Q: The target is an orphan protein from Alteromonadales: MCVLSIIQSEVVDDTNIELLQDKLNHYLCYILDGQLEKEEPHKYALPKRIELIIGHTQTDTLTNFLEQLVPILSSENISFVLKTE

The starting nanobody, numbered sequentially, is: QVQLVESGGGLVQAGGSLRLSCAASGRTSILSLMGWYRQAPGKQRELVAAILGGGSTNYGDFVKGRFTISRGNAKNTVYLQMNSLSVEDTAVYYCAANYLQLGDIDRITEKQYHYWGQGTQVTVSS

Predicted starting complex, target first:
């Protein structure tokens, strides 16, 4: 499993959701744009998963964002896991 | 690597029309955000039009209904229909894109676009 992790220690709400989206876009560019294949070819051959690790309660903003995000990732054969610490 | 390839630029007389096309080459992944920017010599690059995967659009103020952005049937293809062209529309037109934009299209700036094409020249003669 090739795992790309995002650690979000602050509550995700309308004030910072764009920062999370930017991190996700960075990983999507890395996975889908040939850079992962070039830098880590053995990991590129594995199934890919993005993990979001939060330390706080899931907000409505984050819930709505993830509902839209997960189908997009699935269409690219990228799994998604939300983890709480 | 994703490459955005513009086409359809050229020379046109004032009052005329052009249709620009942009496609992502070598990649089948969905680009949720696509748009057109332009830059005239000595000016800053400015928004012409943007479109999201769900069909929402935004236009630069100077467009005033003359231009229409649309998505094609082909994956990651976008068009710009330009009508009633004037000399002030002379510029290099750039296609731009990114994978995710799940927020409001009205809040998008140049910083949201990761991929940029090399540009296509549009020249409007009097």
């Amino acid at each position: 499993m090739c795992v790309l992790s995002i650690i979000q220690s602050e509550v995700v709400d309308d004030t910072n959701i764009e920062l999370l989206q930017d991190k996700l876009n960075h990983y999507l560019c890395y996975i889908l744009d040939g850079q992962l294949e070039k830098e880590e070819p053995h990991k590129y051959a594995l199934p890919k998963r993005i993990e979001l690790i939060i330390g706080h309660t899931q907000t409505d903003t984050l819930t709505n964002f993830l509902e839209q995000l997960v189908p997009i990732l699935s269409s690219e054969n990228i799994s998604f896991v939300l983890k709480t610490e | 690597q994703v490459q955005l390839v513009e086409s359809g630029g050229g020379l046109v007389q004032a009052g005329g029309s052009l249709r620009l096309s942009c496609a992502a080459s070598g990649r089948t992944s969905i680009l949720s955000l696509m748009g057109w920017y332009r830059q005239a010599p000595g000016k800053q690059r400015e928004l012409v039009a943007a479109i999201l995967g769900g069909g929402s659009t935004n236009y630069g103020d100077f467009v005033k209904g003359r231009f229409t952005i649309s998505r094609g049937n082909a994956k990651n293809t976008v068009y710009l229909q330009m009508n009633s062209l004037s000399v002030e529309d002379t510029a290099v037109y750039y296609c731009a894109a990114n994978y995710l934009q799940l927020g409001d299209i009205d809040r998008i700036t140049e910083k949201q676009y990761h991929y940029w094409g090399q540009g296509t020249q549009v020249t409007v003669s009097s």

A: All structures and binding effects here are predictions, not measurements, and may be mistaken.

Q: What do the binder mutations S29R and Y99N do?

A: S29 in CDR1 hydrogen-bonds to target E76, and Y99 in CDR3 lies against target L28, C29 and L32. The pair ranks worse, so the starting design remains the baseline. R29 switches to target L32 and D33, while N99 keeps only target L28. Losing the ring's hydrophobic cover may be costly, but neither mutation is tested alone.

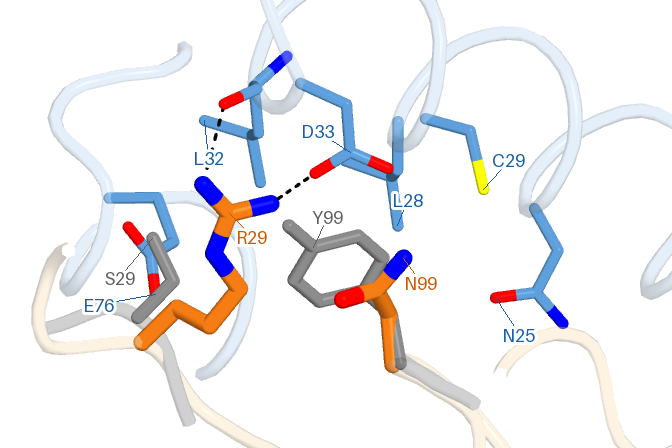
Y99N and S29R near target L28, L32, D33 and E76, with old side chains gray, new ones orange and target residues blue. Each close-up shows one of several predicted models, with close polar atoms joined by dashes; the discussion ignores those that don't recur across predictions.

Q: What about S56R with L100I?

A: S56 in CDR2 has no lasting contact. L100 in CDR3 nestles among target helix residues L24, N25, L28, L69 and I72, its backbone hydrogen-bonded to N25. This variant is expected to be a weaker binder and is dropped. I100 keeps that bond and touches target Q21, but no longer rests against L24, N25 or I72. Branching nearer the backbone may fit less well.

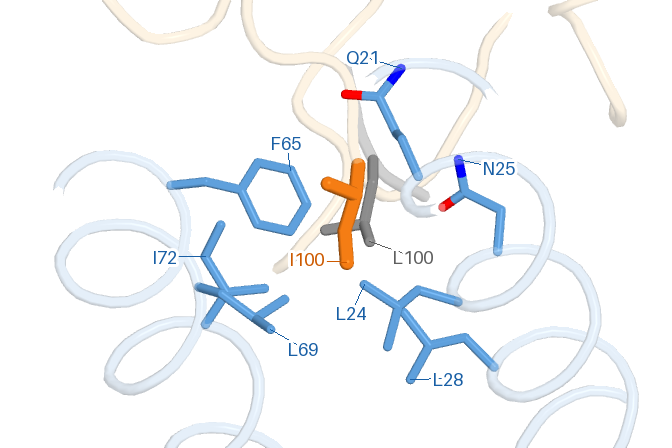
L100I among target L24, N25, L28, L69 and I72.

Q: And L100I with N58A and K111E?

A: Of these, only L100 steadily engages the target, in that mostly hydrophobic patch. The step is inferior by the score, and the baseline stands. I100 reaches target I72 this time but still misses L24, again suggesting a shape mismatch.

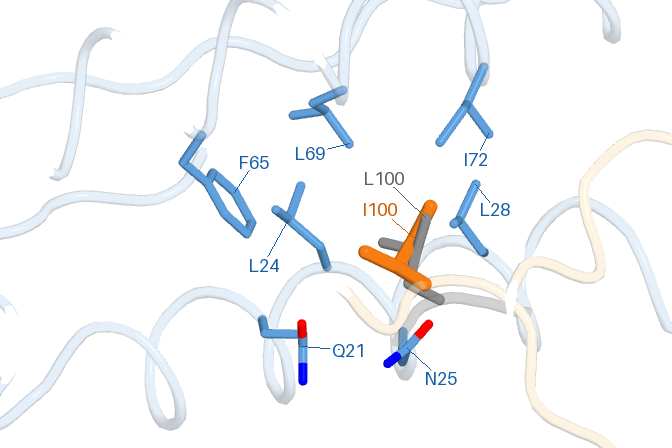
L100I beside target Q21, L24, L28 and I72.

Q: Suppose L100I comes with Y113M?

A: Unlike L100 in its patch, Y113 in CDR3 has no regular target partner. The combination is predicted to be deleterious and is discarded. M113 gains no contact, and I100 loses target L24, L69 and I72. Isoleucine is never isolated, but as the common element of three setbacks it is the likely cause.

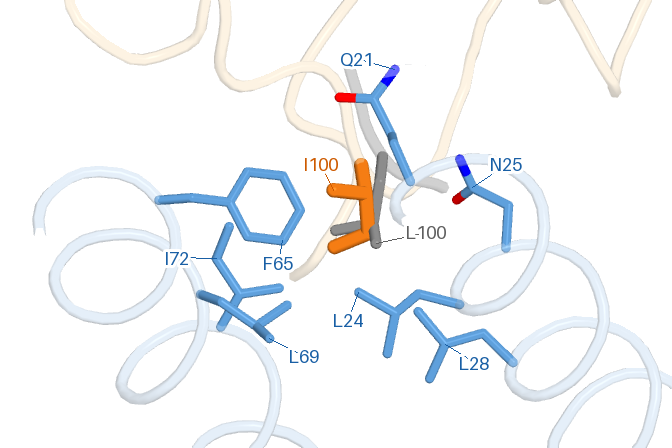
L100I with target Q21, N25, L28 and L69.

Q: How do L100P, L102R and R107G fare?

A: Near L100's patch, L102 rests against target F65, Q68 and L69, with a backbone hydrogen bond to Q21. Binder R107 forms a salt bridge with target E18. The variant ranks far worse and is rejected. No reliable binding geometry emerges, so new contacts are unknown. Plausibly, proline distorts the loop and arginine brings charge to a nonpolar surface.

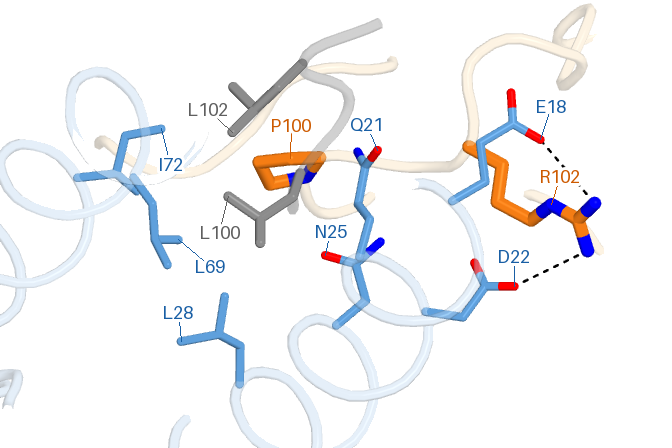
L100P and L102R with target Q21, N25, L28, L69 and I72.

Q: What does K111S do alone?

A: K111 in CDR3 holds no steady contact. The mutation is predicted to be neutral and is not kept. Serine finds no partner either, so despite some shifting contacts elsewhere, this side chain seems to matter little.

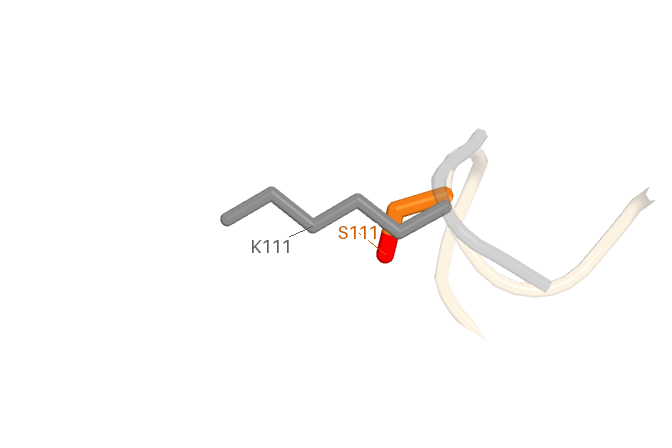
K111S, with no target residue near enough to draw.

Q: What happens with R27Y, L100H and G103S?

A: R27 in CDR1 touches target L32 and hydrogen-bonds to its backbone, L100 fills its patch, and G103 grazes target Q21. Together the mutations are predicted to destabilize the complex greatly, leaving the baseline in place. The pose is too uncertain to read. Polar histidine may suit the patch poorly, though the other mutations could contribute.

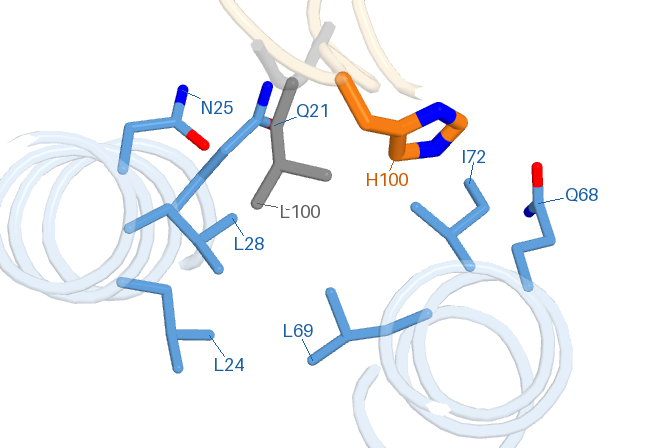
L100H with target L24, N25, L28, L69 and I72.

Q: How about S29H, Q101V and H114F?

A: S29 and Q101 hydrogen-bond to target E76 and Q21 respectively, and H114 leans on target C29. A weaker binder is expected, so none is retained. H29 and F114 keep those contacts, but V101 can only rest against Q21, and binder L100 stops packing against target N25 and L28. The missing hydrogen bond and looser fit may explain the result.

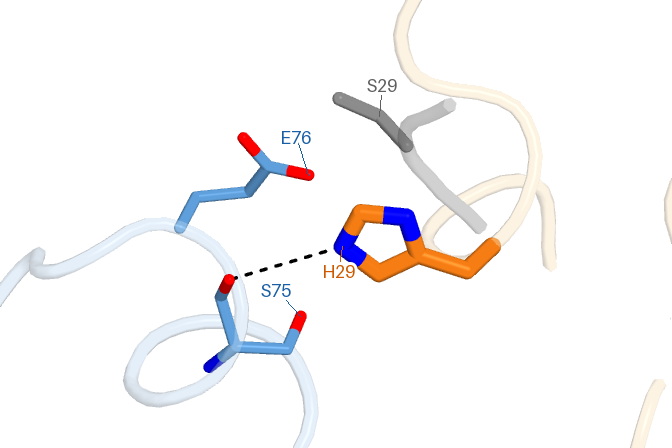
S29H near target S75 and E76, with the old binder overlaid on the new pose.

Q: And L102Y with G103T?

A: L102 meets target F65, Q68 and L69, while G103 only brushes target Q21. By the score this pair is inferior, and it is set aside. Y102 trades target Q68 and L69 for I17 and N64, and T103 touches target E18. Tyrosine may be too large for leucine's place.

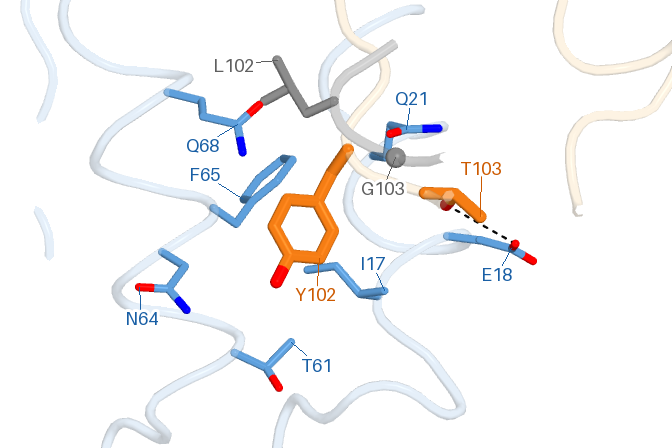
L102Y and G103T near target I17, E18, N64 and F65.

Q: What comes of Y115R?

A: Y115 in CDR3 touches target C29 and D33 and hydrogen-bonds to the latter. The ranking is about the same, so tyrosine stays. Arginine makes a salt bridge with D33, but elsewhere contacts vanish, including binder Q101's bond to target Q21. Gains and losses may cancel.

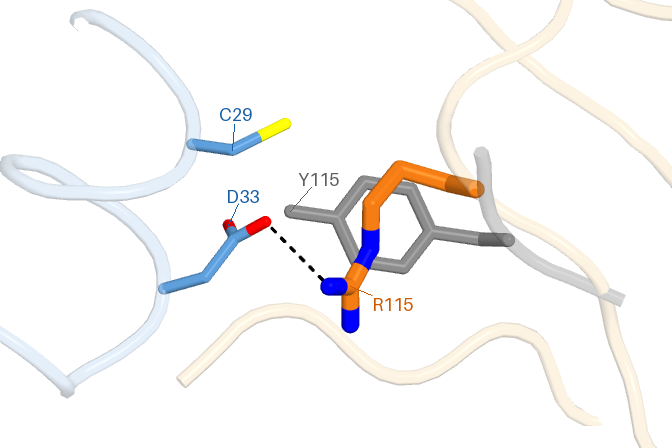
Y115R beside target C29 and D33.

Q: What of Y99T, Q101K and L102I?

A: Y99 covers target L28, C29 and L32, Q101 bonds to target Q21, and L102 meets target F65, Q68 and L69. This step is predicted to destabilize the complex and is not adopted. K101 gains a salt bridge with target E18 and I102 adds target I72, yet T99 gives up L28 and L32. As with Y99N, removing the ring may outweigh new contacts.

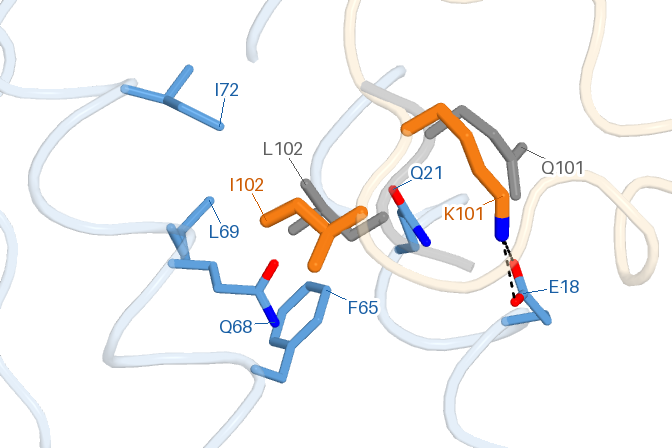
L102I and Q101K near target E18, Q21, F65, L69 and I72.

Q: How do G103S, I105K and H114R fare?

A: G103 skims target Q21, I105 has no consistent partner, and H114 sits against target C29. The result is expected to be a stronger binder and becomes the baseline. S103 lightly touches target E18 and Q21, K105 hydrogen-bonds to target D14's backbone, and R114 keeps C29, although binder R107 loses its salt bridge. Added positive charge may suit this acidic target, but no single mutation can take the credit.

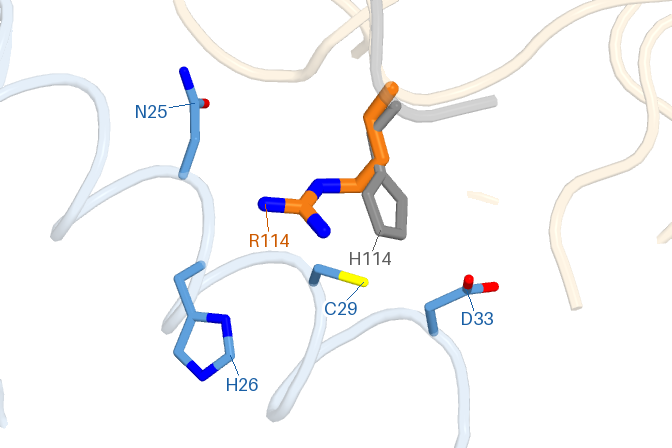
H114R near target N25, H26, C29 and D33.

Q: What does D104P do on that baseline?

A: D104 in CDR3 has no stable target contact. The mutation is predicted to be beneficial and is carried forward. Proline has none either, though CDR1 contacts shift, with binder I30 reaching target I72. It may stiffen the loop in a useful shape, or help by removing a negative charge.

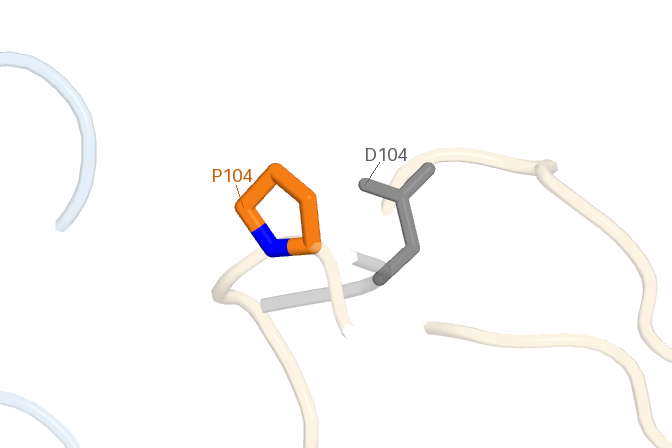
D104P, with no target residue close enough to show.

Q: And S103G, K105I and R114K?

A: In the current baseline, S103 rests on target I17, K105 forms a salt bridge with target E18, and R114 touches target C29. The trio ranks worse and is dropped. G103 just grazes target Q21, I105 has no steady partner, and K114 keeps C29. Binder R107 regains E18, but binder L102 loses target I72 and a backbone bond to target Q68, suggesting a less snugly seated loop.

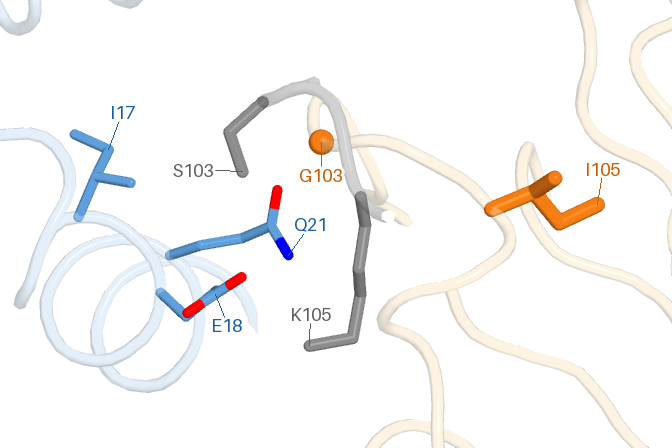
S103G and K105I near target I17, E18 and Q21.

Q: What about I108V with Y113F?

A: Neither CDR3 residue is in steady contact with the target. The pair is superior by the score and joins the baseline. Both side chains become slightly smaller, but no contacts change, so the interface does not explain the gain.

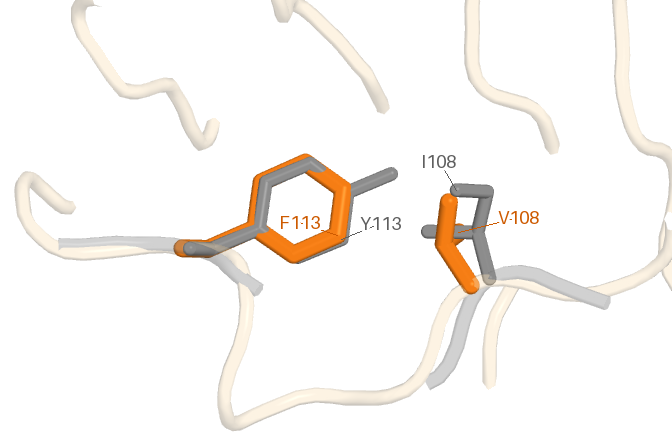
I108V and Y113F, with no target residue within drawing range.

Q: What happens with S103G, K105L and R114H?

A: S103 lies against target I17, K105 now only brushes target E18, and R114 meets target C29. A much weaker binder is expected, so the baseline holds. G103 loses I17, L105 has no lasting contact, and H114 keeps C29. Binder L102 again loses target I72 and its bond to Q68. Poorer loop seating and less positive charge may both contribute.

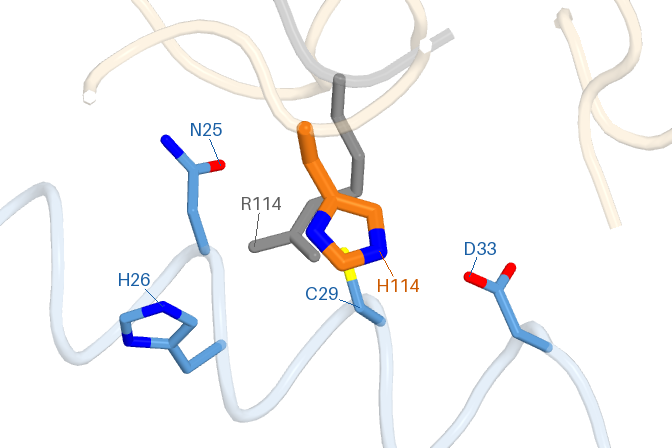
R114H beside target N25, H26, C29 and D33.

Q: Which design is best overall?

A: The one carrying G103S, D104P, I105K, I108V, Y113F and H114R, which ranks far better than the start and has a confidently predicted interface: QVQLVESGGGLVQAGGSLRLSCAASGRTSILSLMGWYRQAPGKQRELVAAILGGGSTNYGDFVKGRFTISRGNAKNTVYLQMNSLSVEDTAVYYCAANYLQLSPKDRVTEKQFRYWGQGTQVTVSS

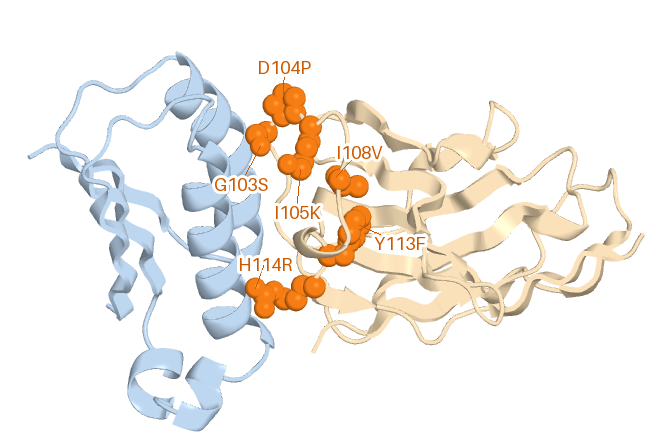
The whole final complex, with the target pale blue, the binder pale orange and side chains that differ from the start as orange spheres.

Q: What does this target want from a binder?

A: The predictions favor leucines at binder positions 100 and 102, covering target L24, L28, F65, L69 and I72 while their backbones hydrogen-bond to target N25, Q21 and Q68. Beside them, they favor aromatic Y99 over target L28 and L32, and polar Q101 bonded to target Q21. Binder R27, S29 and I30 engage target E76, and either tyrosine or arginine at 115 pairs with target D33.

Elsewhere in CDR3 they favor proline at 104, the group of small polar S103 with positive K105 and R114, and the pair V108 and F113. They disfavor designs with isoleucine, proline or histidine at 100, small polar residues at 99, or tyrosine, arginine or isoleucine at 102, as well as a return to glycine at 103 with a hydrophobic 105. Those warnings all come from combined mutations, so each one's share remains uncertain.